Biochemist: The target is the putative HTH-type transcriptional regulator YdfH, from the PVC group.

Target sequence: MTRIQSLRLRDQIVDRLREEIVCGKLSEGTPLRELPLAKRFDVSRGPIRDAILQLASEGLVEDRPNRGARVGRVWDESTRPAMVKVRRDIEVLALRQLMSQEHEIDLSPLRENLRHFELACRDEDLSAVVRLDMSFHRLLLTLSGHPALESVWLPLMGGMRLPYSRHESLMESHAEHQQIVSAIQDGQLRTALAALKANIQ

Starting minibinder: SERESLARDIRIFVRAQRAGPDDEEGAESRLRGLEIFLAQNERKLRESRGTASPADRELRRILIAVLRRRIAVGRRDLAELRRRNRR

The predicted pose of the binder on its target:
């Protein structure tokens, strides 16, 4: 395995584990053991160890001396509202930066996300819906052109654990995200910000 | 520059998310470190008035807000740990 192939493999493992932590498939305190994970991903222990270190640097994993690595804590009910407010502030800043750019921004990644999001909702695939929801908001950060926003955002999301659903149907969540994209496309900053804030709960 | 200073402070924040010793002394040390880091960030926000872009200043305000919330959690955790150690 070349060094470049190893880095890509580590990144794929990190992305998969991150999604599982955020969507709740890997619960708080779950041990992240190298041998079982290496077997699961059909890789050597090196990429797994590197992925665990990366997740720890993002605040999603607690890697303690003599205790091993474990999935990090979820924000409790007394703390979560304050963390949701911080998430809102980060994403509002990102959206303002995105919509203030003088050149036209390619929104096709957001539209592609929404297409997959709709399919996941129709399939009632809650795990995929949570993953695509997270990806949508991460895309807003990426498109903002301000990479430091993602660095603050990622550790916050691990403890927040996106709720499976607060709606009668998963399609309501898709409709909320569609409203955000439509407002961006129409250049309507106030509408886009209001839709984004309402979506972040 | 302020942007470079902010990027360094965000990297420090990310590194500080890693867990350390769970004993009372370790928890106290981490909490003191967060309080010092918060004060440094508050000073940098004041000093950047009129010289840093509004977006960079807003991101530092967000970092300060996150630090304040982490400190509140840390104080709660330390109080809980002290209660357990008295038993």
């Amino acid at each position: 395995m070349t060094r470049i192939q190893s880095l890509r493999l580590r990144d794929q493992i990190v992305d998969r584990l991150r999604e599982e932590i955020v969507c709740g498939k890997l619960s708080e305190g779950t041990p992240l053991r190298e041998l079982p994970l290496a077997k699961r991903f059909d890789v050597s222990r090196g990429p797994i160890r590197d992925a665990i270190l990366q997740l720890a640097s993002e605040g999603l994993v607690e890697d303690r001396p003599n205790r091993g690595a474990r999935v990090g804590r979820v924000w409790d009910e007394s703390t979560r509202p304050a963390m949701v407010k911080v998430r809102r502030d980060i994403e509002v800043l990102a959206l303002r930066q995105l919509m203030s750019q003088e050149h036209e921004i390619d929104l096709s990644p957001l539209r592609e996300n929404l297409r997959h999001f709709e399919l996941a909702c129709r399939d009632e695939d809650l795990s995929a819906v949570v993953r695509l929801d997270m990806s949508f908001h991460r895309l807003l950060l990426t498109l903002s052109g301000h990479p430091a926003l993602e660095s603050v955002w990622l550790p916050l999301m691990g403890g927040m654990r996106l709720p499976y659903s607060r709606h009668e149907s998963l399609m309501e969540s898709h409709a909320e995200h569609q409203q955000i994209v439509s407002a961006i496309q129409d250049g309507q900053l106030r509408t886009a910000l209001a839709a984004l804030k309402a979506n972040i709960q | 520059s302020e942007r470079e200073s902010l990027a360094r402070d965000i990297r420090i924040f990310v590194r500080a998310q890693r867990a350390g010793p769970d004993d009372e002394e370790g928890a106290e040390s981490r909490l003191r470190g967060l309080e010092i880091f918060l004060a440094q960030n508050e000073r940098k926000l004041r000093e950047s008035r009129g010289t840093a872009s509004p977006a960079d200043r807003e991101l530092r305000r967000i970092l300060i807000a996150v630090l304040r919330r982490r400190i509140a959690v840390g104080r709660r955790d330390l109080a809980e740990l002290r209660r357990r150690n008295r038993r």

Structural biologist: None of these binders has been made or assayed, so every structure and effect on binding is a prediction.

Biochemist: What does Glu58Lys do in the binder's third helix?

Structural biologist: It is expected to reduce affinity sharply relative to the starting design, our reference. Glu58 rests against the target's Leu93, whereas the lysine variant cannot be placed reliably on the target. The charge reversal may matter, though a contact with leucine doesn't show why.

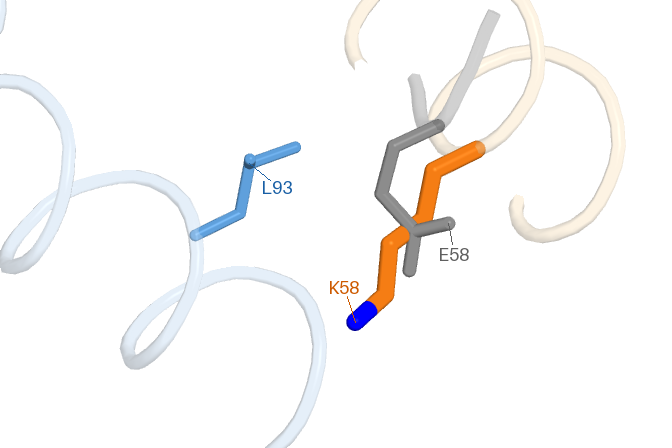
Glu58Lys beside the target's Leu93, with the old side chain gray, the new one orange and target residues blue. Throughout, dashed lines are the polar contacts of just the one model drawn; the text goes by what most predictions agree on, which may be fewer bonds.

Biochemist: And Glu58Asn, which is neutral?

Structural biologist: Again, a large reduction in affinity is expected. Asparagine is polar but shorter, and might not reach the target's Leu93 as glutamate does. With the binder's position now uncertain, that remains a guess.

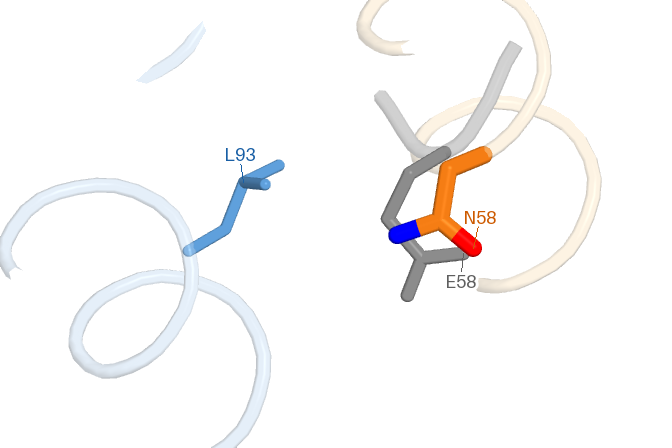
Glu58Asn with the target's Leu93.

Biochemist: How about Glu58Leu?

Structural biologist: That is also expected to reduce affinity greatly. Leucine would seem a natural partner for the target's Leu93, yet no dependable binding arrangement emerges. Hydrophobicity alone apparently cannot replace glutamate.

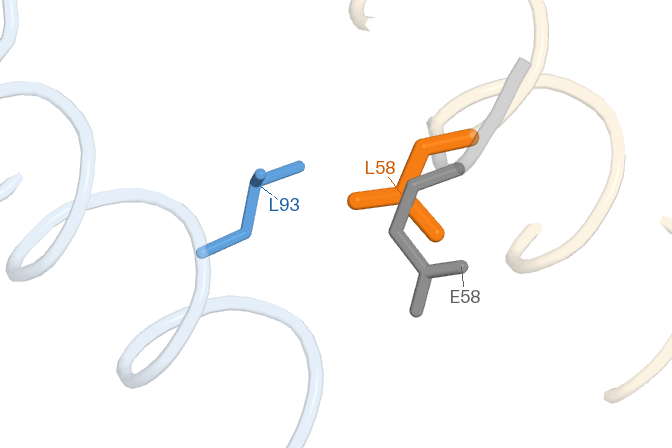
Glu58Leu and Leu93 of the target.

Biochemist: What happens with Ile10Leu, in the first helix?

Structural biologist: Expected affinity drops steeply. Ile10 nestles against the target's Ala148 and Val152, but with leucine the model no longer settles on a complex. These side chains are isomers, so I infer that shape matters, perhaps isoleucine's branch close to the backbone.

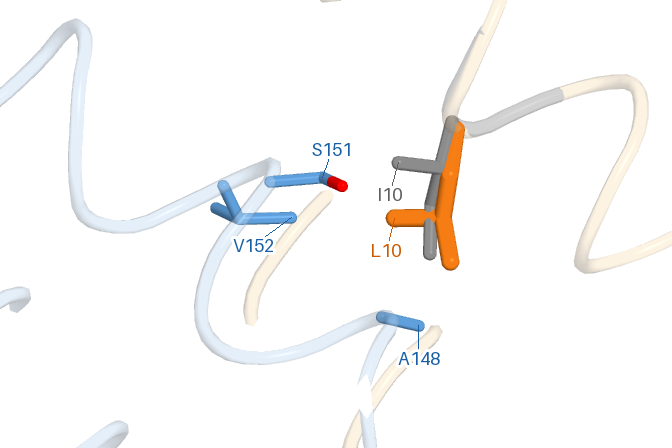
Ile10Leu overlaid on the reference pose, with target residues Ala148, Ser151 and Val152.

Biochemist: Back in the third helix, what about Ile62Met?

Structural biologist: It is expected to reduce affinity substantially. Ile62 lies against Asp89 and Ile90 on a target helix, while the methionine variant has no trustworthy placement. A longer, flexible chain may fill that space less well than a compact, branched one.

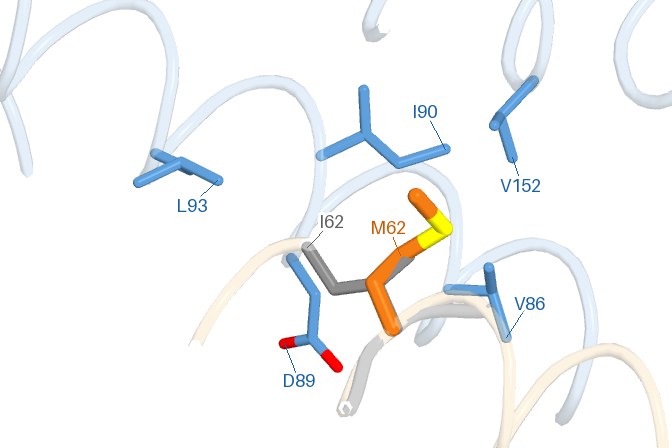
Ile62Met overlaid on the reference pose, among target residues Val86, Asp89, Ile90, Leu93 and Val152.

Biochemist: How does Asp56Lys, in the same helix, fare?

Structural biologist: The expected reduction in affinity is large. Asp56 only grazes the target's His146, yet lysine leaves the binding mode unresolved. So light a contact hardly explains this. Aspartate might suit the histidine better, or help stabilize the binder's own helix.

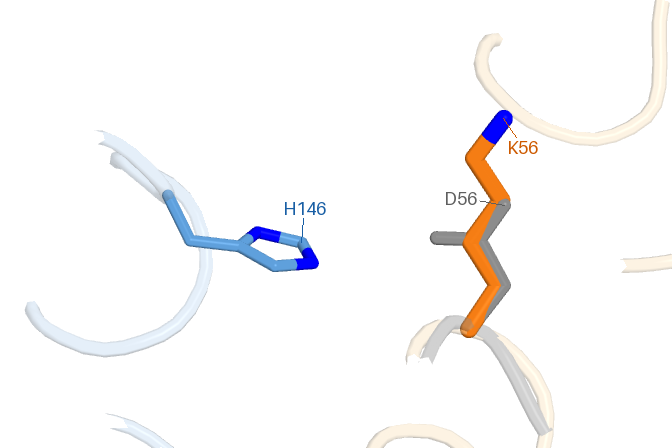
Asp56Lys overlaid on the reference pose, near the target's His146.

Biochemist: What does an aromatic ring do, with Glu58Tyr?

Structural biologist: It is expected to reduce affinity heavily, and nothing credible replaces glutamate's contact with the target's Leu93. Positive, neutral polar, aliphatic and aromatic replacements all lose the acidic group, which suggests that it matters, although the contacts don't reveal its role.

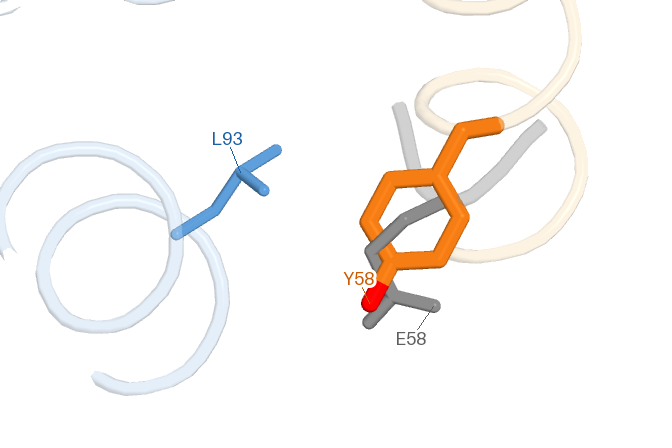
Glu58Tyr next to the target's Leu93.

Biochemist: What about Arg18Gln, in the loop after the first helix?

Structural biologist: Affinity is expected to stay about the same. Arg18 brushes the target's Ala56 and Ser57, while glutamine hydrogen-bonds to the backbone of that alanine. An exposed hydrogen bond may gain little over bonding to water. The reference keeps arginine.

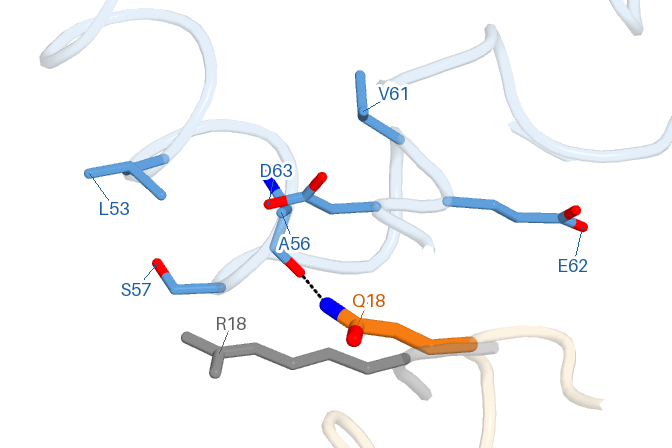
Arg18Gln with target residues including Ala56 and Ser57.

Biochemist: And Ile62Val?

Structural biologist: We expect a severe reduction in affinity. Valine keeps isoleucine's branching but is one carbon smaller, and the fit against the target's Asp89 and Ile90 gives way to an uncertain complex. Taken with methionine, this suggests the site needs both isoleucine's size and its shape.

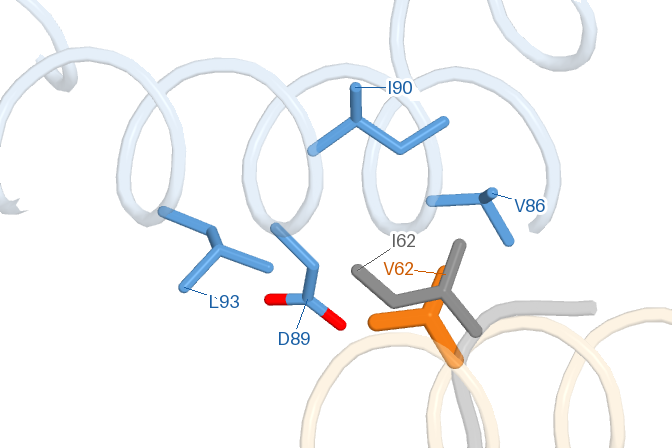
Ile62Val among the target's Val86, Asp89, Ile90 and Leu93.

Biochemist: What does the loop edit Asp22Tyr do?

Structural biologist: It is expected to leave affinity essentially unchanged. Aspartate forms salt bridges with the target's Arg64 and Arg67. Tyrosine instead leans on the target's Arg64 and Pro65 and hydrogen-bonds to the backbone of its Asp63. The trade looks roughly even, and the starting design remains the reference.

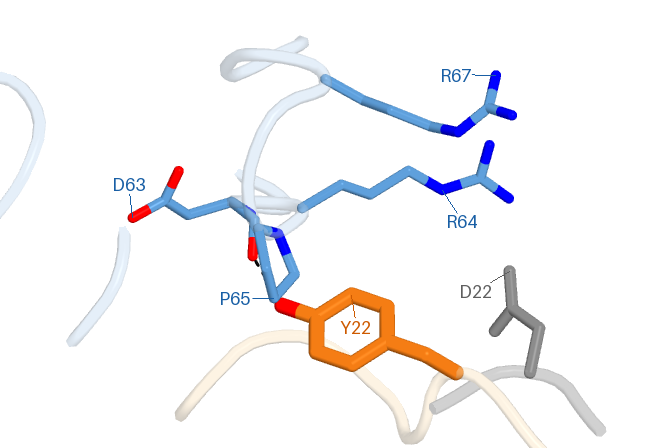
Asp22Tyr with target residues Asp63, Arg64, Pro65 and Arg67.

Biochemist: What about Arg70Tyr, in the third helix?

Structural biologist: This edit is expected to enhance affinity greatly. Arginine lies against the target's Trp75, and tyrosine keeps that contact while adding the target's Met83. The binder's Val66 also picks up the target's Leu156. An uncharged ring probably suits this hydrophobic patch better than a flexible, charged chain. This variant becomes the reference.

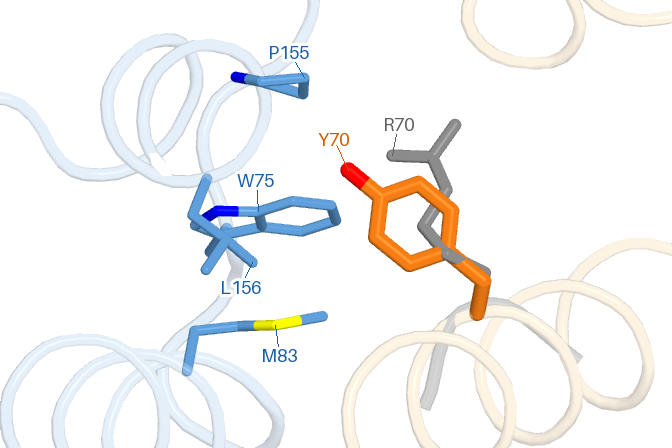
Arg70Tyr with the target's Trp75, Met83, Pro155 and Leu156.

Biochemist: One helical turn away, what does Val66Leu do?

Structural biologist: It is expected to enhance affinity over the Tyr70 reference. Valine touches the target's Val86 and Leu156, whereas leucine's only clear partner in this variant is Val86, so the contacts don't explain the gain. Leucine may fill the space better, and it generally favors helices more than valine does. The reference now carries both edits.

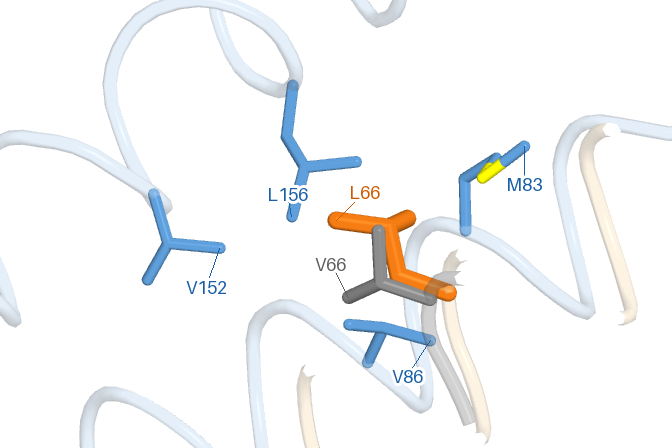
Val66Leu among target residues Met83, Val86, Val152 and Leu156.

Biochemist: And Asp77Trp, farther along that helix?

Structural biologist: A large reduction in affinity is expected. Asp77 makes a salt bridge with the target's Arg73, which tryptophan only skims. The variant apparently gives up a charge pair and gets little from the ring in return, so aspartate stays.

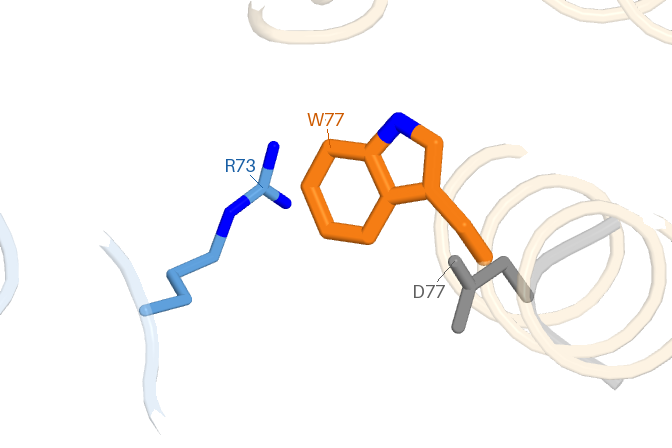
Asp77Trp beside the target's Arg73.

Biochemist: How does Leu66Lys compare with the reference?

Structural biologist: It is expected to reduce affinity drastically. Leucine sits against the target's Val86, while lysine leaves the binder without a convincing position. Burying a charge on this hydrophobic surface is probably costly, consistent with both valine and leucine being accommodated. We keep leucine.

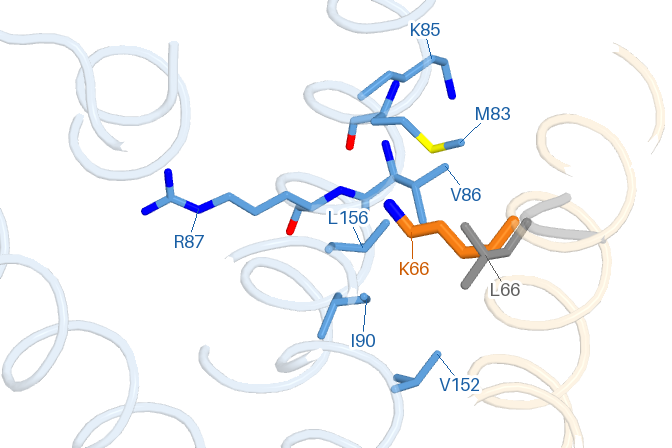
Leu66Lys overlaid on the reference pose, with target residues including Met83, Val86, Ile90 and Leu156.

Biochemist: What does Arg69Ile do?

Structural biologist: Enhanced affinity is expected. Isoleucine meets the same target residues as arginine, Ala82 and Met83, and the binder's Arg18 gains closer contact with the target's Ala56. Isoleucine plausibly covers the nonpolar pair without bringing a charge alongside. This edit joins the reference.

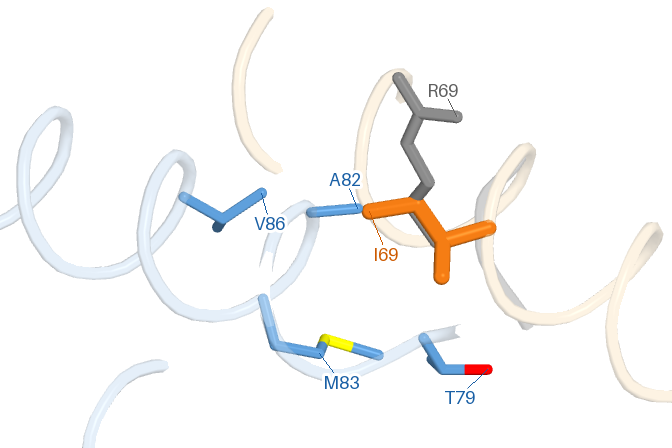
Arg69Ile with the target's Thr79, Ala82, Met83 and Val86.

Biochemist: Which design comes out best overall?

Structural biologist: The one combining Arg70Tyr, Val66Leu and Arg69Ile. It has a confidently modelled interface and is expected to have much higher affinity than the starting design.

Final sequence: SERESLARDIRIFVRAQRAGPDDEEGAESRLRGLEIFLAQNERKLRESRGTASPADRELRRILIALLRIYIAVGRRDLAELRRRNRR

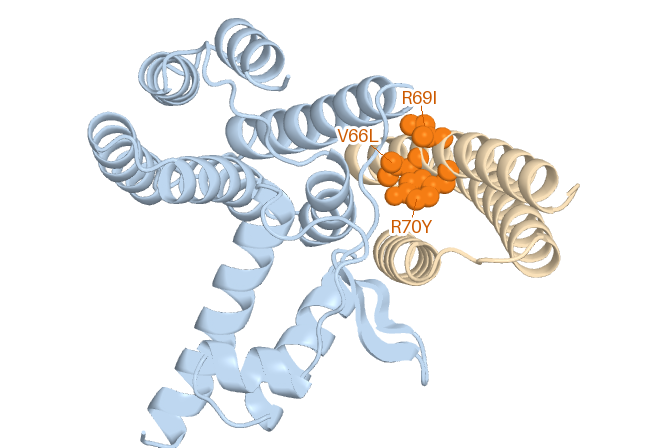
The final complex, with the target pale blue, the binder pale orange and side chains that differ from the start as orange spheres.

Biochemist: So what does this target want from a binder?

Structural biologist: The predictions favor a hydrophobic face on the binder's third helix. In the final model, Leu66 meets the target's Met83, Val86 and Leu156, Ile69 covers its Ala82 and Met83, and Tyr70 spans its Trp75 and Met83. That argues for aliphatic side chains at binder positions 66 and 69 and an aromatic ring at 70, in preference to positive charges.

They also favor isoleucine at binder position 62, against the target's Asp89 and Ile90, and at 10, against its Val152. Even the conservative swaps tried there are expected to reduce affinity sharply.

Around that core, keep the binder's Asp77 paired with the target's Arg73, its Asp56 beside the target's His146, where the final model shows a hydrogen bond, and its Glu58 by the target's Leu93, though the need for glutamate is unexplained. Binder loop positions 18 and 22 look more tolerant, on one edit each. The predictions argue against disturbing the two isoleucines, replacing those three acidic residues or putting a charge in the hydrophobic core.